Client: What does the starting design look like, and how does it sit on hydroxyacylglutathione hydrolase? Here are the chains.

Target: MRLTALPAFEDNYIWALVAADGRAVIVDPGQAEPVFAAAEREGFTPSAVLLTHHHADHIGGVAALQQRWPDLELFGPADERSPADARQVGQGERLTLLGMGFEVLEVPGHTRSHIAFVTDEHLFSGDTLFSLGCGRMFEGTAPQMFDSLQRLASLPGETLVCCGHEYTLANASFALHVDPTNAALQRRQQEAQAMRQAARPTLPISLKSELATNPFLRTSSSEIRAAAAARASCALSSDVDVFAELRRWKDEFRA

Starting nanobody: QVQLVESGGGSVQAGGSLRLSCAASGQTSNILTVGWFRQAPGKEREGVAALFRPADYTYYADSVKGRFTVSLDNAKNTVYLQMNSLKPEDTALYYCAASRGSADNFYDLEERGYWGQGTQVTVSA

Consultant: All structures and outcomes here are computational predictions, with nothing measured. Numbering runs sequentially along each chain rather than by an antibody scheme.

The site is mostly loops. In the binder's CDR1, N30 and L32 rest against target F9. In CDR2, F52, P54, A55 and Y57 cover target H55, D57, R136 and F138. CDR3 reaches target E10, D11, Y167 and R254, and its D104 forms a salt bridge with target R136. Each candidate is compared with the incumbent, the best design so far, and mutations are always in the binder.

Client: Take Y57I, S102E and Y107K together. Y57 contacts target R136 and F138, S102 hydrogen-bonds to target Y167, and Y107 lies against target R254.

Consultant: This candidate scores below the starting design and has no reliable placement. Lysine may be repelled by R254, but any of the mutations could be responsible.

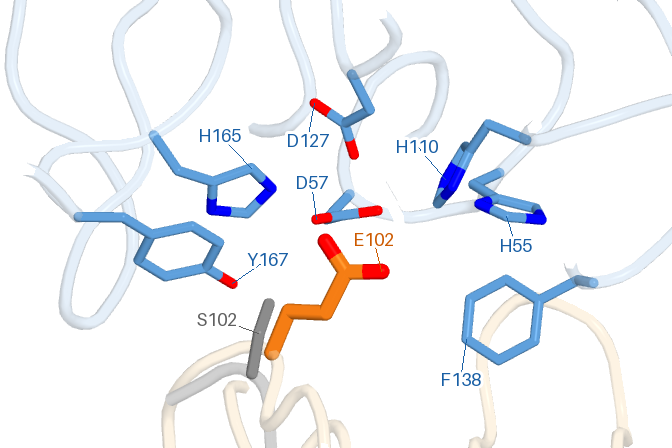
S102E near target D57, H165 and Y167, with the old side chain gray, the new one orange and target residues blue. Throughout, dashed lines are the polar contacts of just the one model drawn; the discussion ignores those that don't recur across predictions.

Client: What about Y57V alone? The tyrosine hydrogen-bonds to target R136 and lies against both it and F138.

Consultant: That is a predicted loss, with an uncertain pose. Valine probably lacks the reach and the polar tip to do the same job.

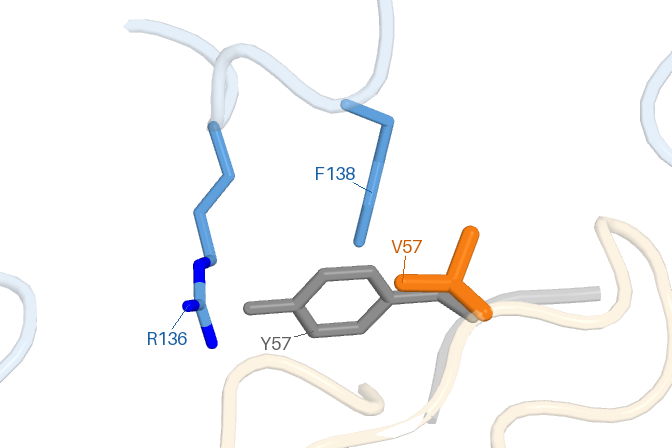
Y57V laid onto the earlier design's pose, beside target R136 and F138.

Client: And N30L, Y57F and D104G? N30 touches target F9 and hydrogen-bonds to Q31, while Y57 and D104 both engage target R136 and F138.

Consultant: The calculation disfavors them and cannot settle on a pose. Each removes a polar group that bonds to the target, a plausible cost, though their shares are unknown.

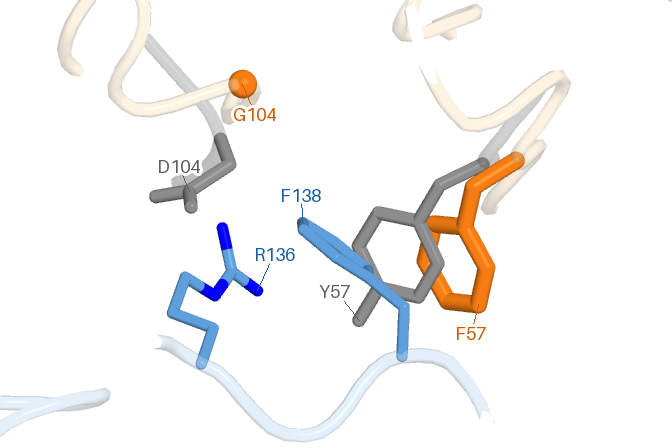
Y57F and D104G beside target R136 and F138.

Client: Suppose S102P replaces the serine that hydrogen-bonds to target Y167.

Consultant: It is predicted to be damaging, and the placement becomes unreliable. Proline has no hydroxyl or backbone NH and restricts the loop, so either lost bonding or altered shape could explain it.

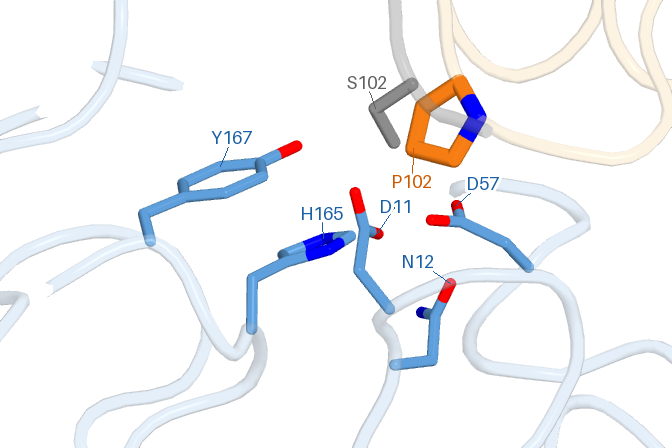
S102P among target D11, N12, D57, H165 and Y167.

Client: How do G101P and Y107W fare? G101 only grazes target E10 and D11, and Y107 meets target R254.

Consultant: They score below the incumbent, without a dependable pose. A stiffer backbone or a larger ring might disturb CDR3, but the effects cannot be separated.

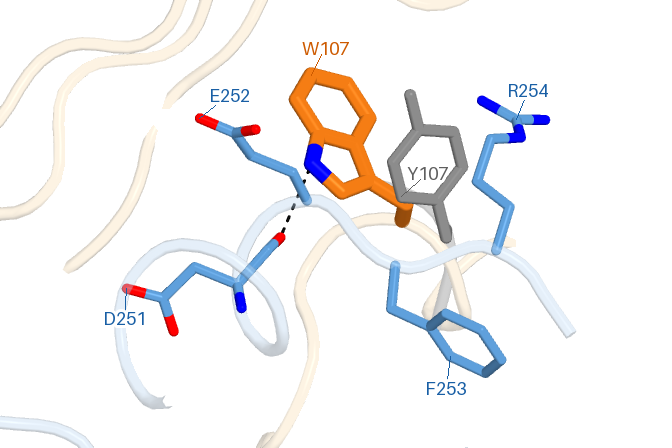
Y107W near target D251, E252, F253 and R254.

Client: Consider N30S, A55D and D108W. N30 meets target F9 and Q31, A55 sits against target H55 and F138, and D108 has no consistent contact.

Consultant: The combination is disfavored. With no trustworthy pose, there are no new contacts to explain why.

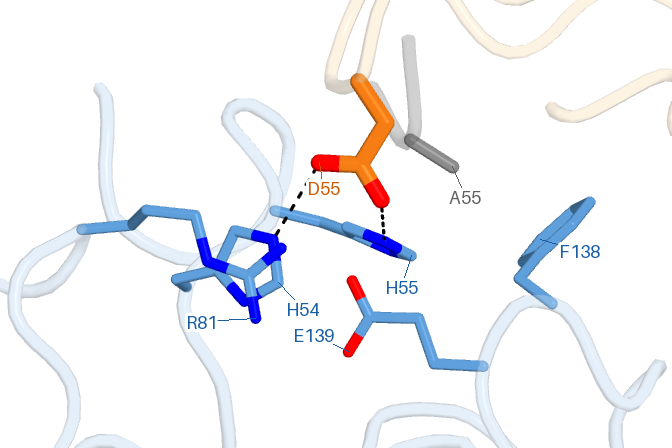
A55D near target H54, H55 and F138.

Client: R112 forms a salt bridge with target D11. What happens with R112N?

Consultant: A predicted loss, again with the binder's position in doubt. Asparagine is shorter and neutral, so this version of the design may depend on the arginine's reach or charge.

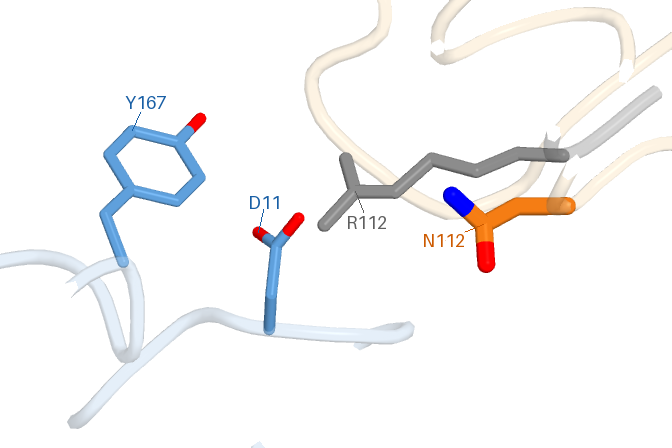
R112N near target D11 and Y167.

Client: Does Y57N differ from the other replacements of the tyrosine against target R136 and F138?

Consultant: It also scores below the incumbent and yields no firm pose. Since both a small polar and a small greasy residue lose, the starting design probably benefits from tyrosine's size.

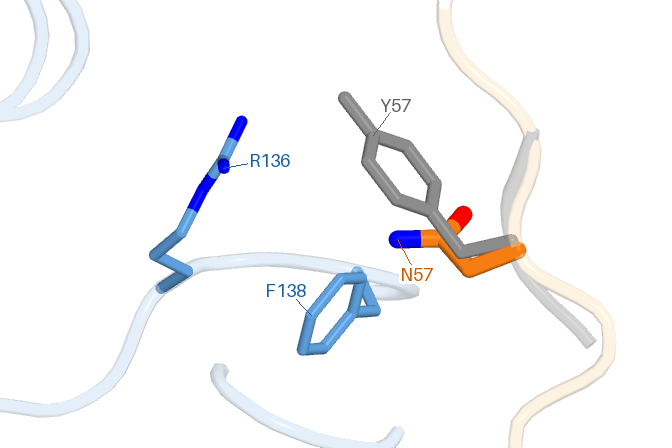
Y57N laid onto the earlier design's pose, beside target R136 and F138.

Client: R100 lies against target E10. What does R100G do?

Consultant: It is predicted to be advantageous and becomes the incumbent. G100 hydrogen-bonds to E10 through its backbone. Binder R112 adds a salt bridge to E10, and L32 reaches target D57, although N30 leaves target F9. The arginine had no salt bridge despite its charge, and removing its bulk probably lets the main chain approach E10.

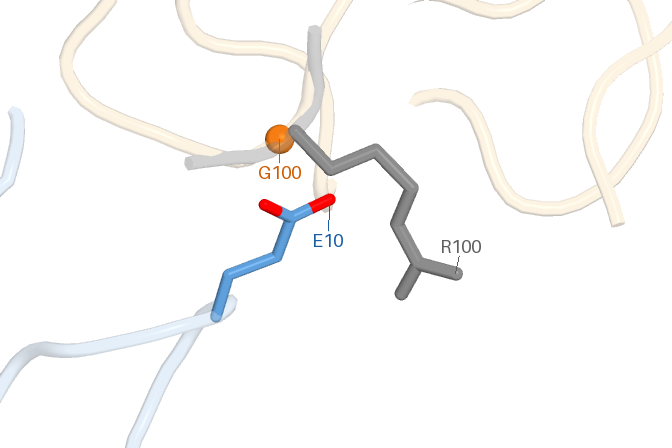
R100G beside target E10.

Client: With G100 in place, how about S29N and A55T? S29 brushes target F9 and Q31, and A55 contacts target H55 and F138.

Consultant: The predicted loss is large, and no credible pose emerges. Threonine's branching might crowd the target's rings, but S29N could equally be the cause.

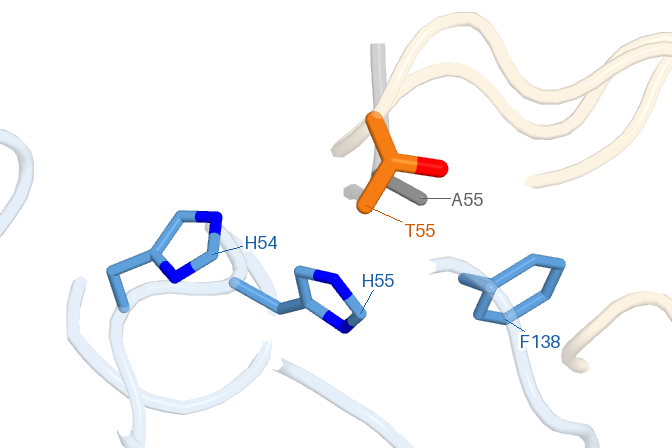
A55T near target H54, H55 and F138.

Client: N105 has no steady contact with the target. What about N105S?

Consultant: The calculation disfavors it. S105 just brushes target R254, while binder Y57 stops resting against target R136. The effect may be indirect, through the shape of CDR3.

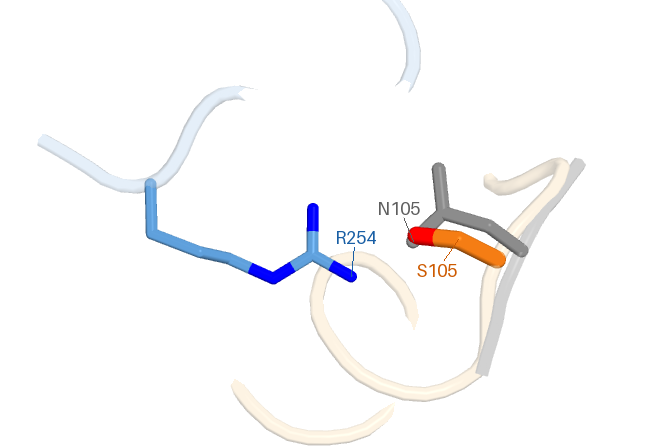
N105S near target R254.

Client: Take P54A with R112Y. P54 sits against target H55 and D57, and R112 forms salt bridges with target E10 and D11.

Consultant: The pair scores above the incumbent and is carried forward. A54 touches target A56 and D57 and makes a backbone-to-backbone hydrogen bond with A56. Unlike proline, alanine has a backbone NH, which plausibly helps, though neither mutation is isolated.

Y112 has no steady contact, so arginine's salt bridges are dispensable in this setting. Binder D104 gains a salt bridge with target K250 and loses some contact with target R136, while Y57 leaves R136.

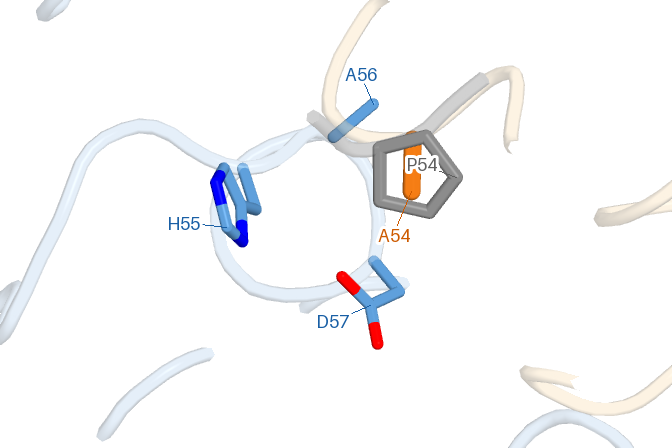
P54A beside target H55, A56 and D57.

Client: What about F52W with Y112R? F52 rests against target F138, and Y112 has no regular partner.

Consultant: Together they are predicted to be damaging. W52 touches target H55 and F138, and R112 regains its salt bridges with target E10 and D11. However, the G100 bond to E10, the S102 bond to target Y167 and the D104 bridge to target K250 disappear. The new contacts may come at the expense of CDR3's fit.

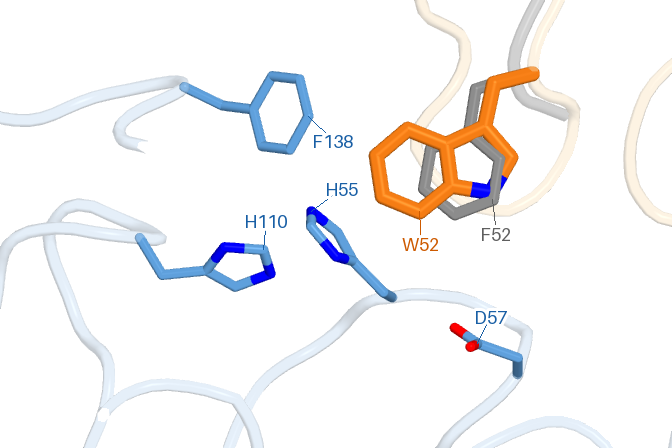
F52W among target H55, D57, H110 and F138.

Client: Consider A55E, G101K and F106M. A55 touches target H55, G101 skims target E10 and D11, and F106 lies against target F138.

Consultant: This is a predicted gain, and the candidate becomes the incumbent. E55 contacts both H55 and F138, K101 lies against E10 without a salt bridge, and M106 only grazes target R136. Binder A103 now meets F138 as F52 and Y57 leave it, and D104 loses its salt bridge with R136. The longer side chains at 55 and 101 may fit the surface better, but this candidate cannot divide the credit.

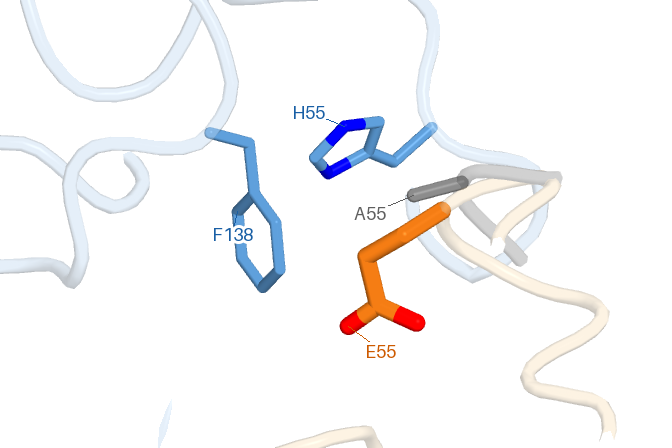
A55E beside target H55 and F138.

Client: What if E55A alone reverts the glutamate that lies against target H55 and F138?

Consultant: It scores below the incumbent, so glutamate is favored in this background. Alanine touches the same residues, leaving the contacts only a partial explanation. Binder A103 loses F138, while Y57 returns to it and K101 reaches target D11. Glutamate may cover the rings better or help position the loops.

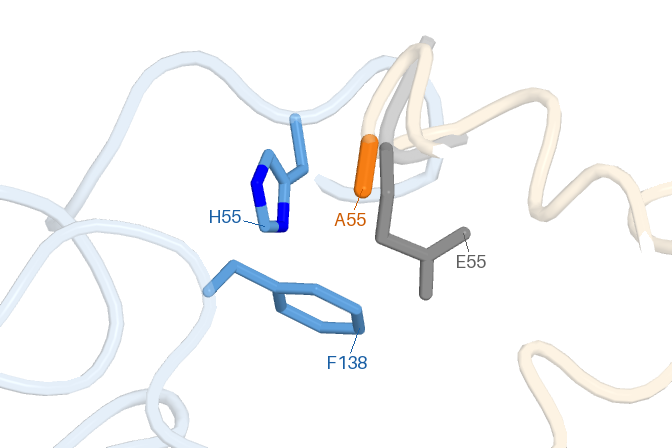
E55A beside target H55 and F138.

Client: And F52W with K101G? F52 currently has no stable contact, and K101 rests against target E10.

Consultant: The calculation strongly disfavors them, and the pose shifts. W52 contacts target R136 and F138, G101 hydrogen-bonds to E10 through its backbone, and binder A103 loses F138. Binder E55 ends up close to target D57, where like charges may repel. Either mutation could drive the shift.

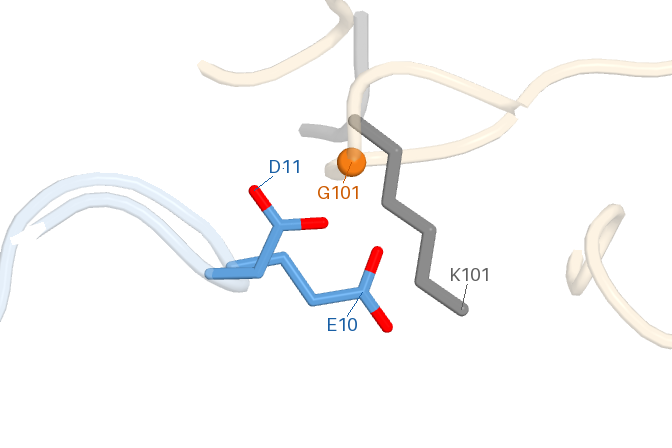
K101G near target E10 and D11.

Client: How about A54T, S99F and K101A? A54 has its backbone bond with target A56 and touches D57, S99 grazes target E10, and K101 lies against E10.

Consultant: They score far below the incumbent. T54 touches A56 and D57 but lacks the backbone bond, F99 finds no steady partner, and A101 still touches E10. Losing that bond, or lysine's charge near an acidic loop, could contribute, though neither is tested alone.

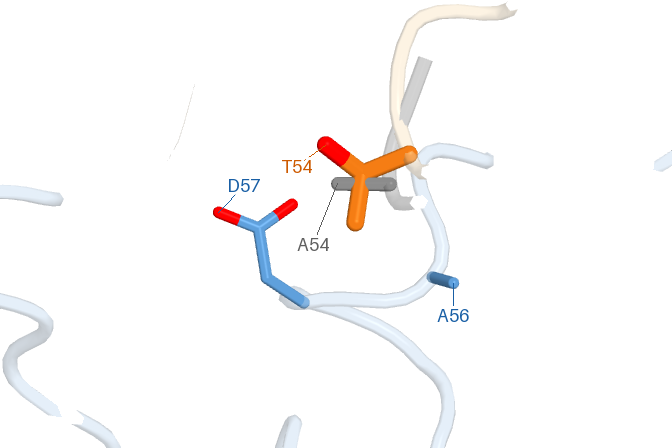
A54T beside target A56 and D57.

Client: Which design comes out best overall?

Consultant: The one carrying P54A, A55E, R100G, G101K, F106M and R112Y. It scores far above the starting design, and its interface is predicted with confidence.

Final nanobody: QVQLVESGGGSVQAGGSLRLSCAASGQTSNILTVGWFRQAPGKEREGVAALFRAEDYTYYADSVKGRFTVSLDNAKNTVYLQMNSLKPEDTALYYCAASGKSADNMYDLEEYGYWGQGTQVTVSA

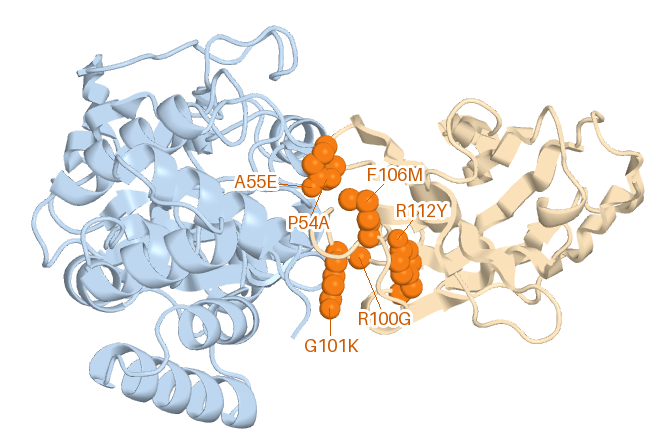
The final complex, with the target pale blue, the binder pale orange and side chains that differ from the start as orange spheres.

Client: So what does this target want from a binder?

Consultant: The predictions favor a close approach to its loops, with backbone hydrogen bonds from binder G100 to target E10, A54 to target A56, and D104 to target R136. Glycine at 100 and glutamate at 55, against target H55 and F138, each have support from a single mutation. So does serine over proline at 102, where it bonds to target Y167.

Alanine at 54 and lysine at 101, beside target E10, are favored only in combinations. Completing the modelled interface are binder N30, bonding to target Q31, hydrophobic L32 against target F9 and D57, and small A103 against target F138.

The predictions argue against arginine at 100 and, less cleanly, tryptophan at 52 or threonine at 54 or 55. Shrinking Y57 or putting asparagine at 112 hurts the starting design, although neither position holds a steady contact in the final one. Extra salt bridges alone do not ensure a predicted gain, so the calculation appears to favor side chains that let the loops fit closely.